Biochemist: The target is a bacterial DUF2787 domain-containing protein: MSILNFTPSVLPVSNKLLTLLNQHCHASMESTQSTSYALSIHFRDKSYSAEEGGYHPVEIGLNIVNGKTIDILYITDFAYMGNYYPELERCIDFDFGNQVAFTVATGWQSIRSPGIDELYQMWEQNFLQYVEWECYDDIQISH

The starting nanobody, numbered sequentially along its chain, is: EVQLVESGGGVVQPGGSLRLSCVASRIDFSRSFVAWYRQTPGNQRDWLATILSSGSTFYADSVKGRFTVSRDNAKNTVYLQMNSLRPEDTALYYCRDIFPSYWGQGTLVTVSS

Computed backbone of the complex, before any changes:
């Protein structure tokens, strides 16, 4: 499987993540008429609930340009914040398109703010470990 | 099963101090980022402080300078040191492993003259 040309990121995105995304992009390109379009990949643990805990849904937004260049637009992680009116809310959001980042720990910050790169690396390492452990039992692509 | 257990809550006078503990089983806090939240009746849980595996810390403006989060990896424990307590700090306090998401049961803090 050929590696698509990912646009360089301001955060330390690993080759392991790029390899994962490359696989989903190739699958998406076989099912669309356009060579330039946006897609999102949704990782879900169906057993995750406010009461039992579990693995957060993750959404990764991508833009495919001319069938060969990939921009990562955002990486968003959602969580329940309690079980009183349990709704999924943004927990972590790396918004490459707007150059901002959100965490429950920092609020909205510039994506270049000190400490955001460390937080990203820690999040990514955990996410990729959970992918390897197959903790996400529902992975879907949306156009 | 993952379990997080908070302890150290109690009744304290304004200006006093308390140290809360959060002990985890079946999760390695040395590889996690752990946060403290608090909740008053009828309200959502409010974020207070987070500690990363590196030891880096983050605080909400309402507690910055009064609360300190720390960890002891040998005991798989995270602490919240609360100083200069005020009546508005009265709440149920939760620790949370952020990713994946697991919550403790809470420990009650009451600040009352």
């Amino acid at each position: 499987m050929s590696i698509l040309n990912f646009t360089p990121s301001v955060l330390p995105v690993s080759n392991k993540l790029l390899t994962l995304l490359n696989q989903h992009c190739h699958a998406s390109m076989e099912s669309t008429q356009s060579t330039s379009y946006a897609l999102s990949i949704h990782f879900r643990d169906k057993s995750y609930s406010a009461e039992e805990g579990g693995y957060h849904p993750v959404e990764i937004g991508l833009n495919i340009v001319n069938g060969k260049t990939i921009d990562i637009l955002y990486i968003t992680d959602f969580a329940y914040m309690g079980n009183y009116y349990p709704e999924l809310e943004r927990c972590i959001d790396f918004d490459f398109g707007n150059q901002v980042a959100f965490t429950v720990a920092t609020g909205w910050q510039s994506i270049r703010s000190p400490g955001i790169d460390e937080l990203y690396q820690m999040w990514e390492q955990n996410f990729l470990q959970y992918v390897e452990w197959e903790c996400y039992d529902d992975i879907q692509i949306s156009h | 099963e993952v379990q997080l257990v908070e302890s150290g809550g109690g009744v304290v006078q304004p200006g006093g101090s308390l140290r809360l503990s959060c002990v985890a089983s079946r999760i390695d806090f040395s590889r996690s980022f752990v946060a403290w939240y608090r909740q008053t009746p009828g309200n959502q849980r409010d974020w207070l402080a987070t500690i990363l595996s590196s030891g880096s810390t983050f605080y909400a403006d309402s507690v910055k300078g009064r609360f300190t989060v720390s960890r002891d990896n040998a005991k798989n424990t995270v602490y919240l040191q609360m100083n200069s307590l005020r009546p508005e700090d009265t709440a149920l306090y939760y620790c949370r492993d952020i990713f994946p998401s697991y919550w403790g049961q809470g420990t009650l803090v009451t600040v009352s003259s």

Structural biologist: All structures and binding effects here are computed, not measured.

Biochemist: What does the first round, S56I with P100L, do?

Structural biologist: The pair is predicted to strengthen binding and becomes the template. In CDR2, Ser56 hydrogen-bonds to the target's Glu118, whereas Ile56 rests against the target's Pro114 and Gly115, a patch suited to a nonpolar side chain. In CDR3, Pro100 touches the target's Tyr55 and Tyr130, but Leu100 finds no lasting partner. Isoleucine looks the likelier contributor, though neither mutation is isolated.

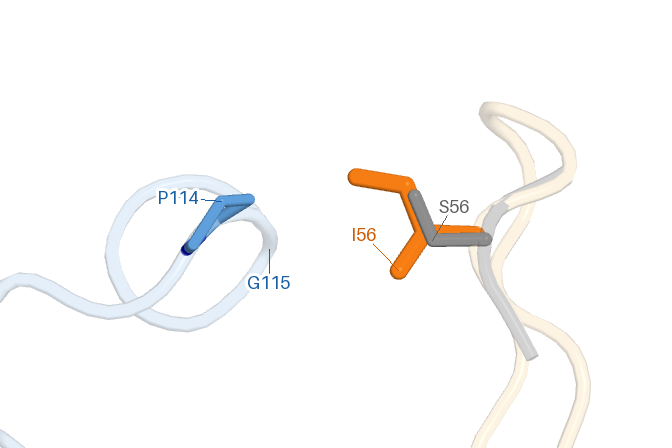
S56I near target Pro114 and Gly115, with the old binder laid onto the new pose, the old side chain gray, the new orange and target residues blue. Each close-up shows one of several predicted models, with close polar atoms joined by dashes; the text follows the consensus of the predictions, so the two can differ.

Biochemist: And I56R with F58Y?

Structural biologist: That variant is predicted to bind far more weakly, with no reliable placement on the target. Arginine brings charge to Ile56's nonpolar patch, and tyrosine adds a hydroxyl to CDR2's Phe58, which lies against the target's Thr106 and Gln109. Either could be responsible.

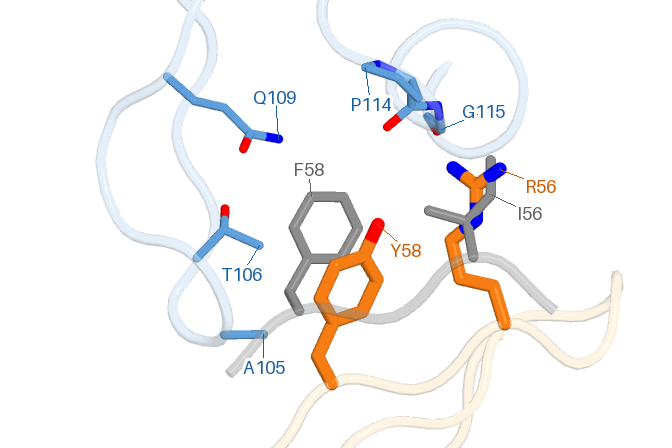
I56R and F58Y near target Thr106, Gln109, Pro114 and Gly115.

Biochemist: What about F33N with F58Y?

Structural biologist: It comes out far behind in the prediction, again without a dependable pose. In CDR1, Phe33 covers the target's Glu118, Leu119 and Met122. Small, polar asparagine may suit that largely greasy surface poorly, but Tyr58 is also a suspect.

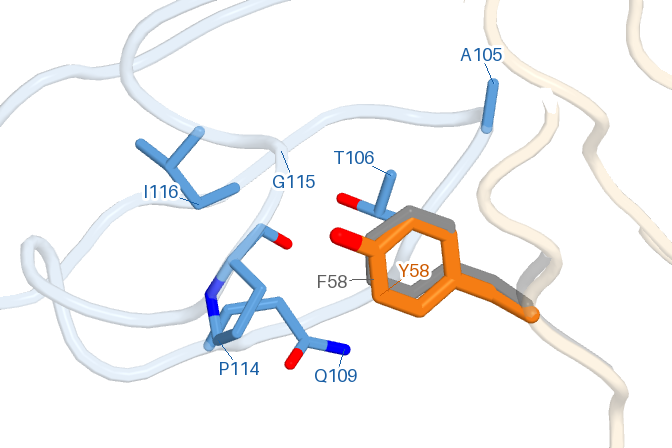
F58Y near target Thr106 and Gln109, with the variant laid onto the earlier pose.

Biochemist: And F33N, S54D and F58Y together?

Structural biologist: They are predicted to impair binding severely, and the pose stays uncertain. CDR2's Ser54 hydrogen-bonds to the target's Glu118, which aspartate might repel, but the other two mutations already fare badly without it.

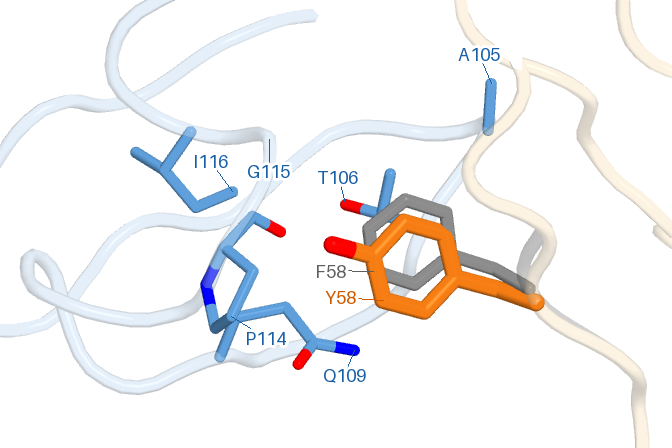
F58Y near target Thr106 and Gln109, with this variant laid onto the earlier pose.

Biochemist: How do F33L and F58R fare?

Structural biologist: The design is predicted to bind worse. Leu33 only grazes the target's Leu119 and Met122, while Arg58 keeps contact with Thr106 and hydrogen-bonds to Gln109. The binder's framework residues Tyr37 and Trp47 lose hydrogen bonds to the target backbone at Val104 and Ala105, which may outweigh the new bond.

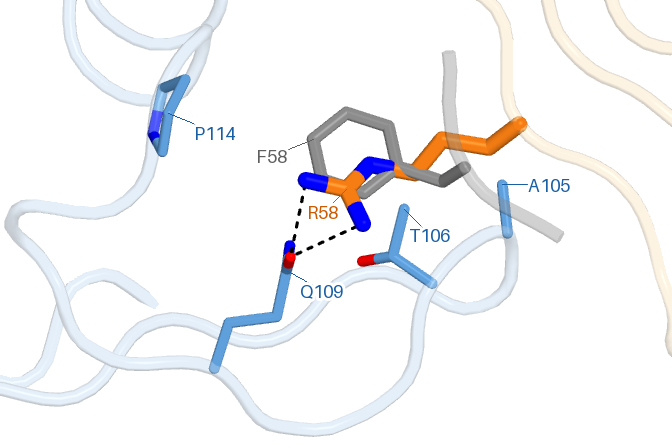
F58R near target Thr106 and Gln109.

Biochemist: What about S53R with F58V?

Structural biologist: These are predicted to weaken binding greatly, leaving no trustworthy pose. CDR2's Ser53 hydrogen-bonds to the target's Glu118. Arginine complements that charge but may be too long, and valine probably cannot fill the space of Phe58.

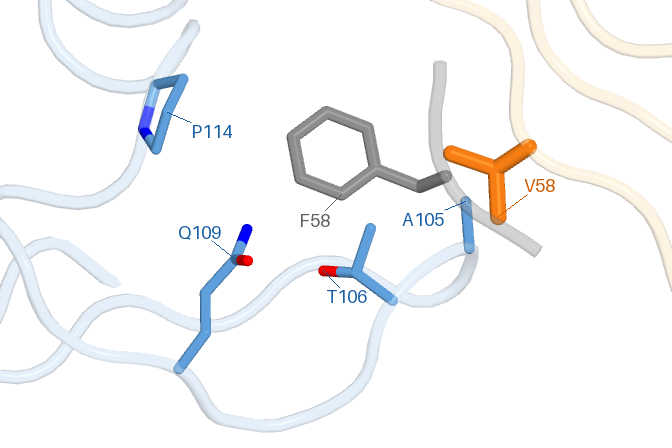
F58V near target Thr106 and Gln109.

Biochemist: And T50I with S53D?

Structural biologist: The pair comes out far behind in the prediction, with no settled pose. CDR2's Thr50 hydrogen-bonds to the target's Ala105 backbone, and isoleucine lacks its hydroxyl. Aspartate also puts negative charge beside the target's Glu118.

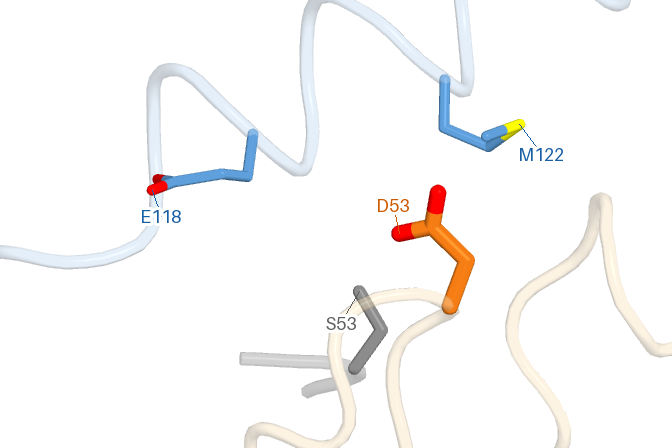
S53D near target Glu118 and Met122.

Biochemist: What does S101W do alone?

Structural biologist: It is predicted to improve binding and joins the template. CDR3's Ser101 hydrogen-bonds to the target's His56, while Trp101 spreads across His56, Ala79, Met81 and Cys91. Burying that mostly nonpolar surface plausibly outweighs the lost hydrogen bonds, including one from the binder's Arg31 to the target's Gln125.

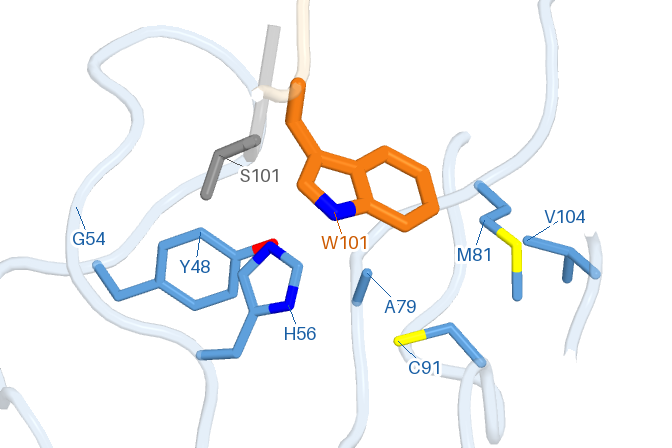
S101W near target His56, Ala79, Met81 and Cys91.

Biochemist: And F33M, F58I and I98D?

Structural biologist: The variant is predicted to bind much worse and has no reliable pose. Two of the binder's interface rings disappear, and CDR3's Ile98, which touches the target's Ala105 and Leu119, becomes charged. Burying aspartate there would probably be costly, though the blame cannot be apportioned.

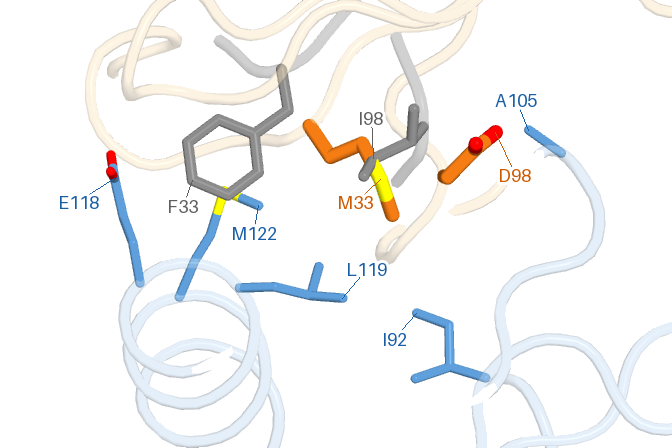
F33M and I98D near target Ala105, Leu119 and Met122.

Biochemist: What about T50H, S54V and F58P?

Structural biologist: They are predicted to weaken binding sharply, and no convincing pose emerges. The binder gives up the hydrogen-bonding hydroxyls of Thr50 and Ser54. Proline may also distort the strand bearing Phe58, whose ring now reaches the target's Gly115 and Ile116 too.

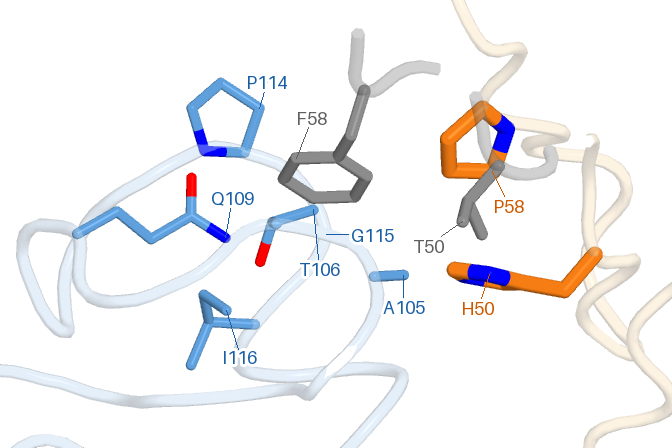
T50H and F58P near target Ala105, Thr106 and Gln109.

Biochemist: And F58D with F99L?

Structural biologist: That design lands far behind in the prediction, its pose unresolved. Aspartate replaces Phe58's broad ring with a small charged group. Leucine shrinks CDR3's Phe99, which nestles against the target's Leu119, Met122 and Trp123. Both plausibly sacrifice packing.

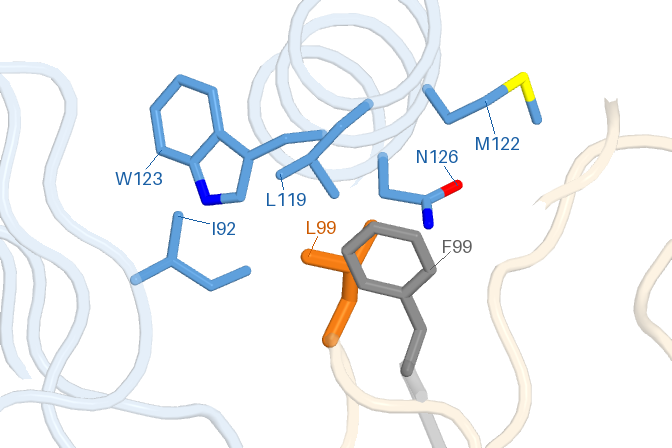
F99L near target Leu119, Met122 and Trp123.

Biochemist: What if F99L comes with S53T?

Structural biologist: The pair is predicted to bind far more weakly, though it keeps a pose. Thr53 hydrogen-bonds to the target's Glu118, which Ser53 only brushes in this template. Leu99, however, retains only the target's Met122, so the missing ring is the likelier cause.

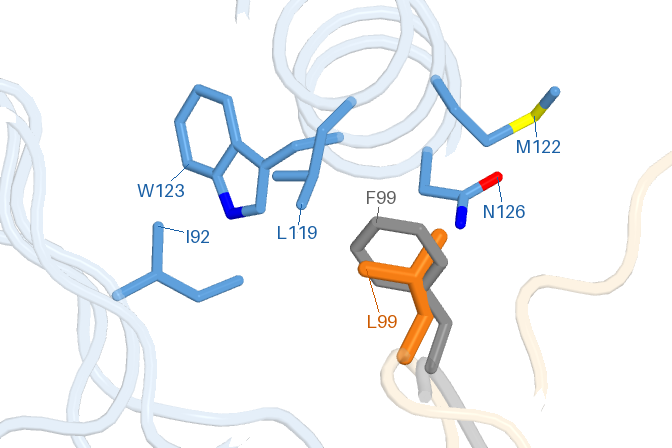
F99L beside target Leu119, Met122 and Trp123.

Biochemist: And T50L alone?

Structural biologist: It is predicted to impair binding drastically, leaving no dependable pose. Leucine cannot reproduce Thr50's hydrogen bond to the target's Ala105 backbone, and it is bulkier. This suggests the position needs a small polar side chain.

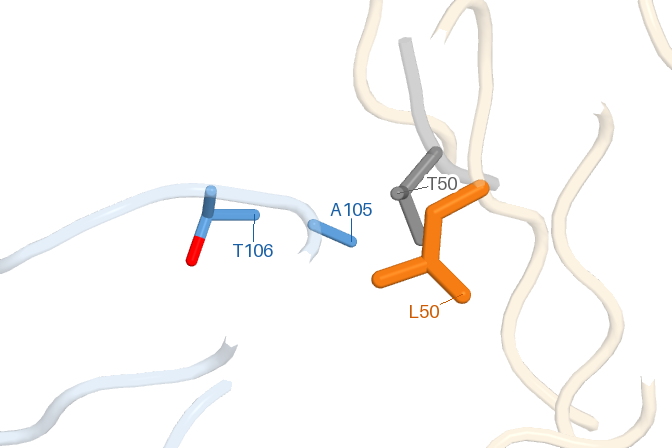
T50L near target Ala105 and Thr106.

Biochemist: What about F33L alone?

Structural biologist: Predicted binding is about the same, so the template keeps Phe33. Leucine loses contact with the target's Glu118 but holds Leu119 and Met122, so a ring seems unnecessary. That casts suspicion on F58R in the earlier pairing, although the template differs.

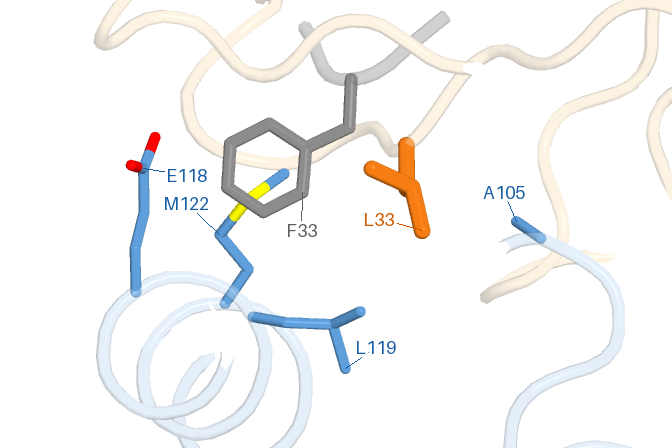
F33L near target Glu118, Leu119 and Met122.

Biochemist: And T50K, S53T and I56S?

Structural biologist: Together they are predicted to bind much worse, with no credible pose. Long, charged lysine displaces the binder's sensitive Thr50, which might suffice. Ser56 also forgoes isoleucine's fit against the target's Pro114 and Gly115, and Thr53's effect is obscured.

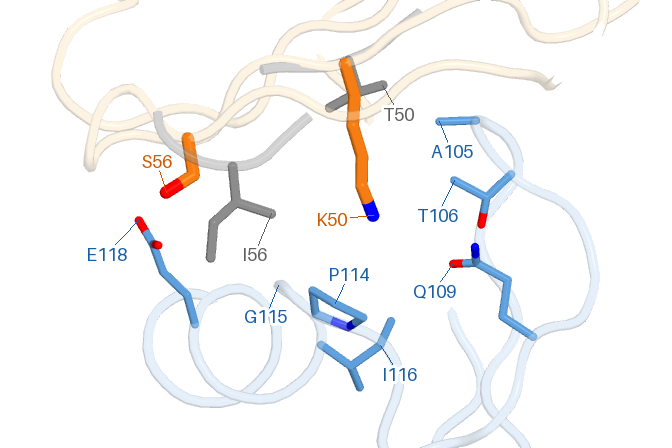
T50K and I56S near target Ala105, Pro114 and Gly115.

Biochemist: How about S54D, I56S and F58Y?

Structural biologist: They come out far behind in the prediction and cannot be placed reliably. Asp54 may repel the target's Glu118, Ser56 offers less nonpolar surface, and Tyr58 features in another unfavorable combination without being isolated.

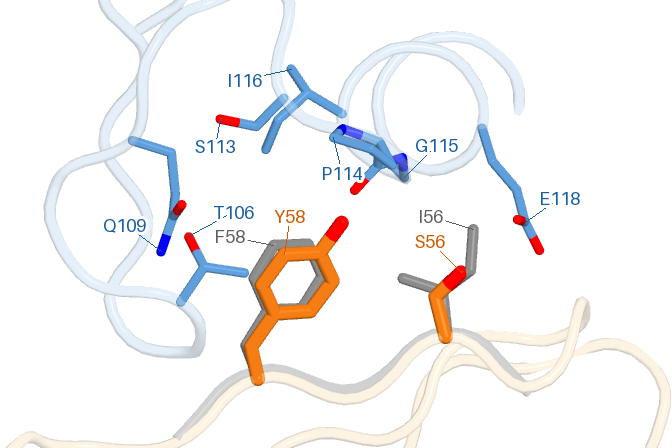
I56S and F58Y near target Gln109, Pro114 and Gly115, with the variant laid onto the earlier pose.

Biochemist: And F33L, S54T and W101S?

Structural biologist: This variant is predicted to bind more tightly and becomes the template. The pose shifts. Thr54 keeps serine's hydrogen bond to the target's Glu118, adding packing and a bond from its own backbone. Leu33 touches only the target's Leu119, and Ser101 trades tryptophan's broad contact for a hydrogen bond to His56. The binder's Arg31 gains hydrogen bonds to the target's Gln125 and Asn126. The shifted pose may explain why tryptophan becomes dispensable, but no single mutation can take the credit.

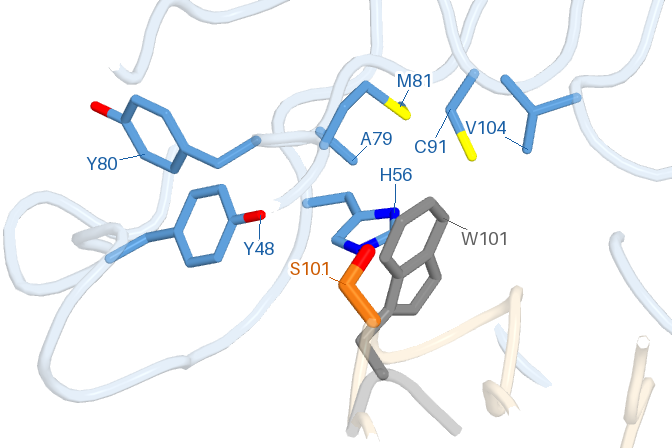
W101S near target His56, Ala79, Met81 and Cys91.

Biochemist: Which design is best overall?

Structural biologist: That one, carrying F33L, S54T, S56I and P100L. It is predicted to bind far better than the start, with a confidently modelled interface. Its sequence is: EVQLVESGGGVVQPGGSLRLSCVASRIDFSRSLVAWYRQTPGNQRDWLATILSTGITFYADSVKGRFTVSRDNAKNTVYLQMNSLRPEDTALYYCRDIFLSYWGQGTLVTVSS

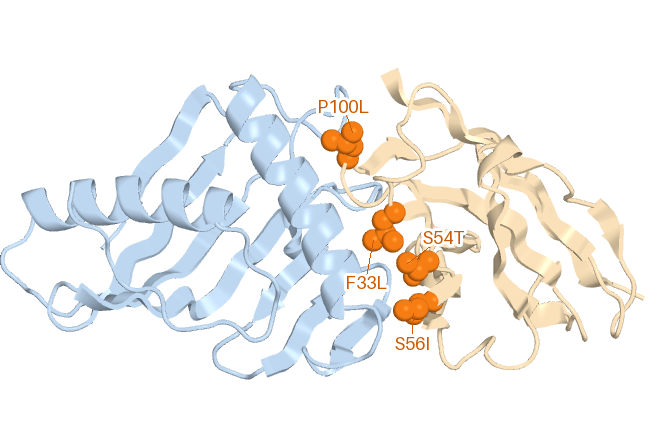
The final complex, with the target pale blue, the binder pale orange and side chains differing from the start as orange spheres.

Biochemist: So what does this target want from a binder?

Structural biologist: The predictions favor small hydroxyl side chains in CDR2: Thr50 against the target's Ala105 backbone, and Ser53 and Thr54 around its Glu118. Arg31 adds hydrogen bonds to the target's Gln125 and Asn126.

They also favor nonpolar packing: Ile56 on the target's Pro114 and Gly115, Phe58 on its Thr106 and Gln109, Ile98 on its Val104 and Ala105, and Phe99 on its Ile92, Met122 and Trp123. Binder position 33 accepts leucine or phenylalanine, and 101 serine or tryptophan, depending on the accompanying residues.

The clearest thing to avoid is a bulky, nonpolar replacement for Thr50. The predictions also discourage replacing Phe58, shrinking Phe99, putting aspartate near the target's Glu118 and charging the nonpolar contacts, though those warnings rest on combined mutations.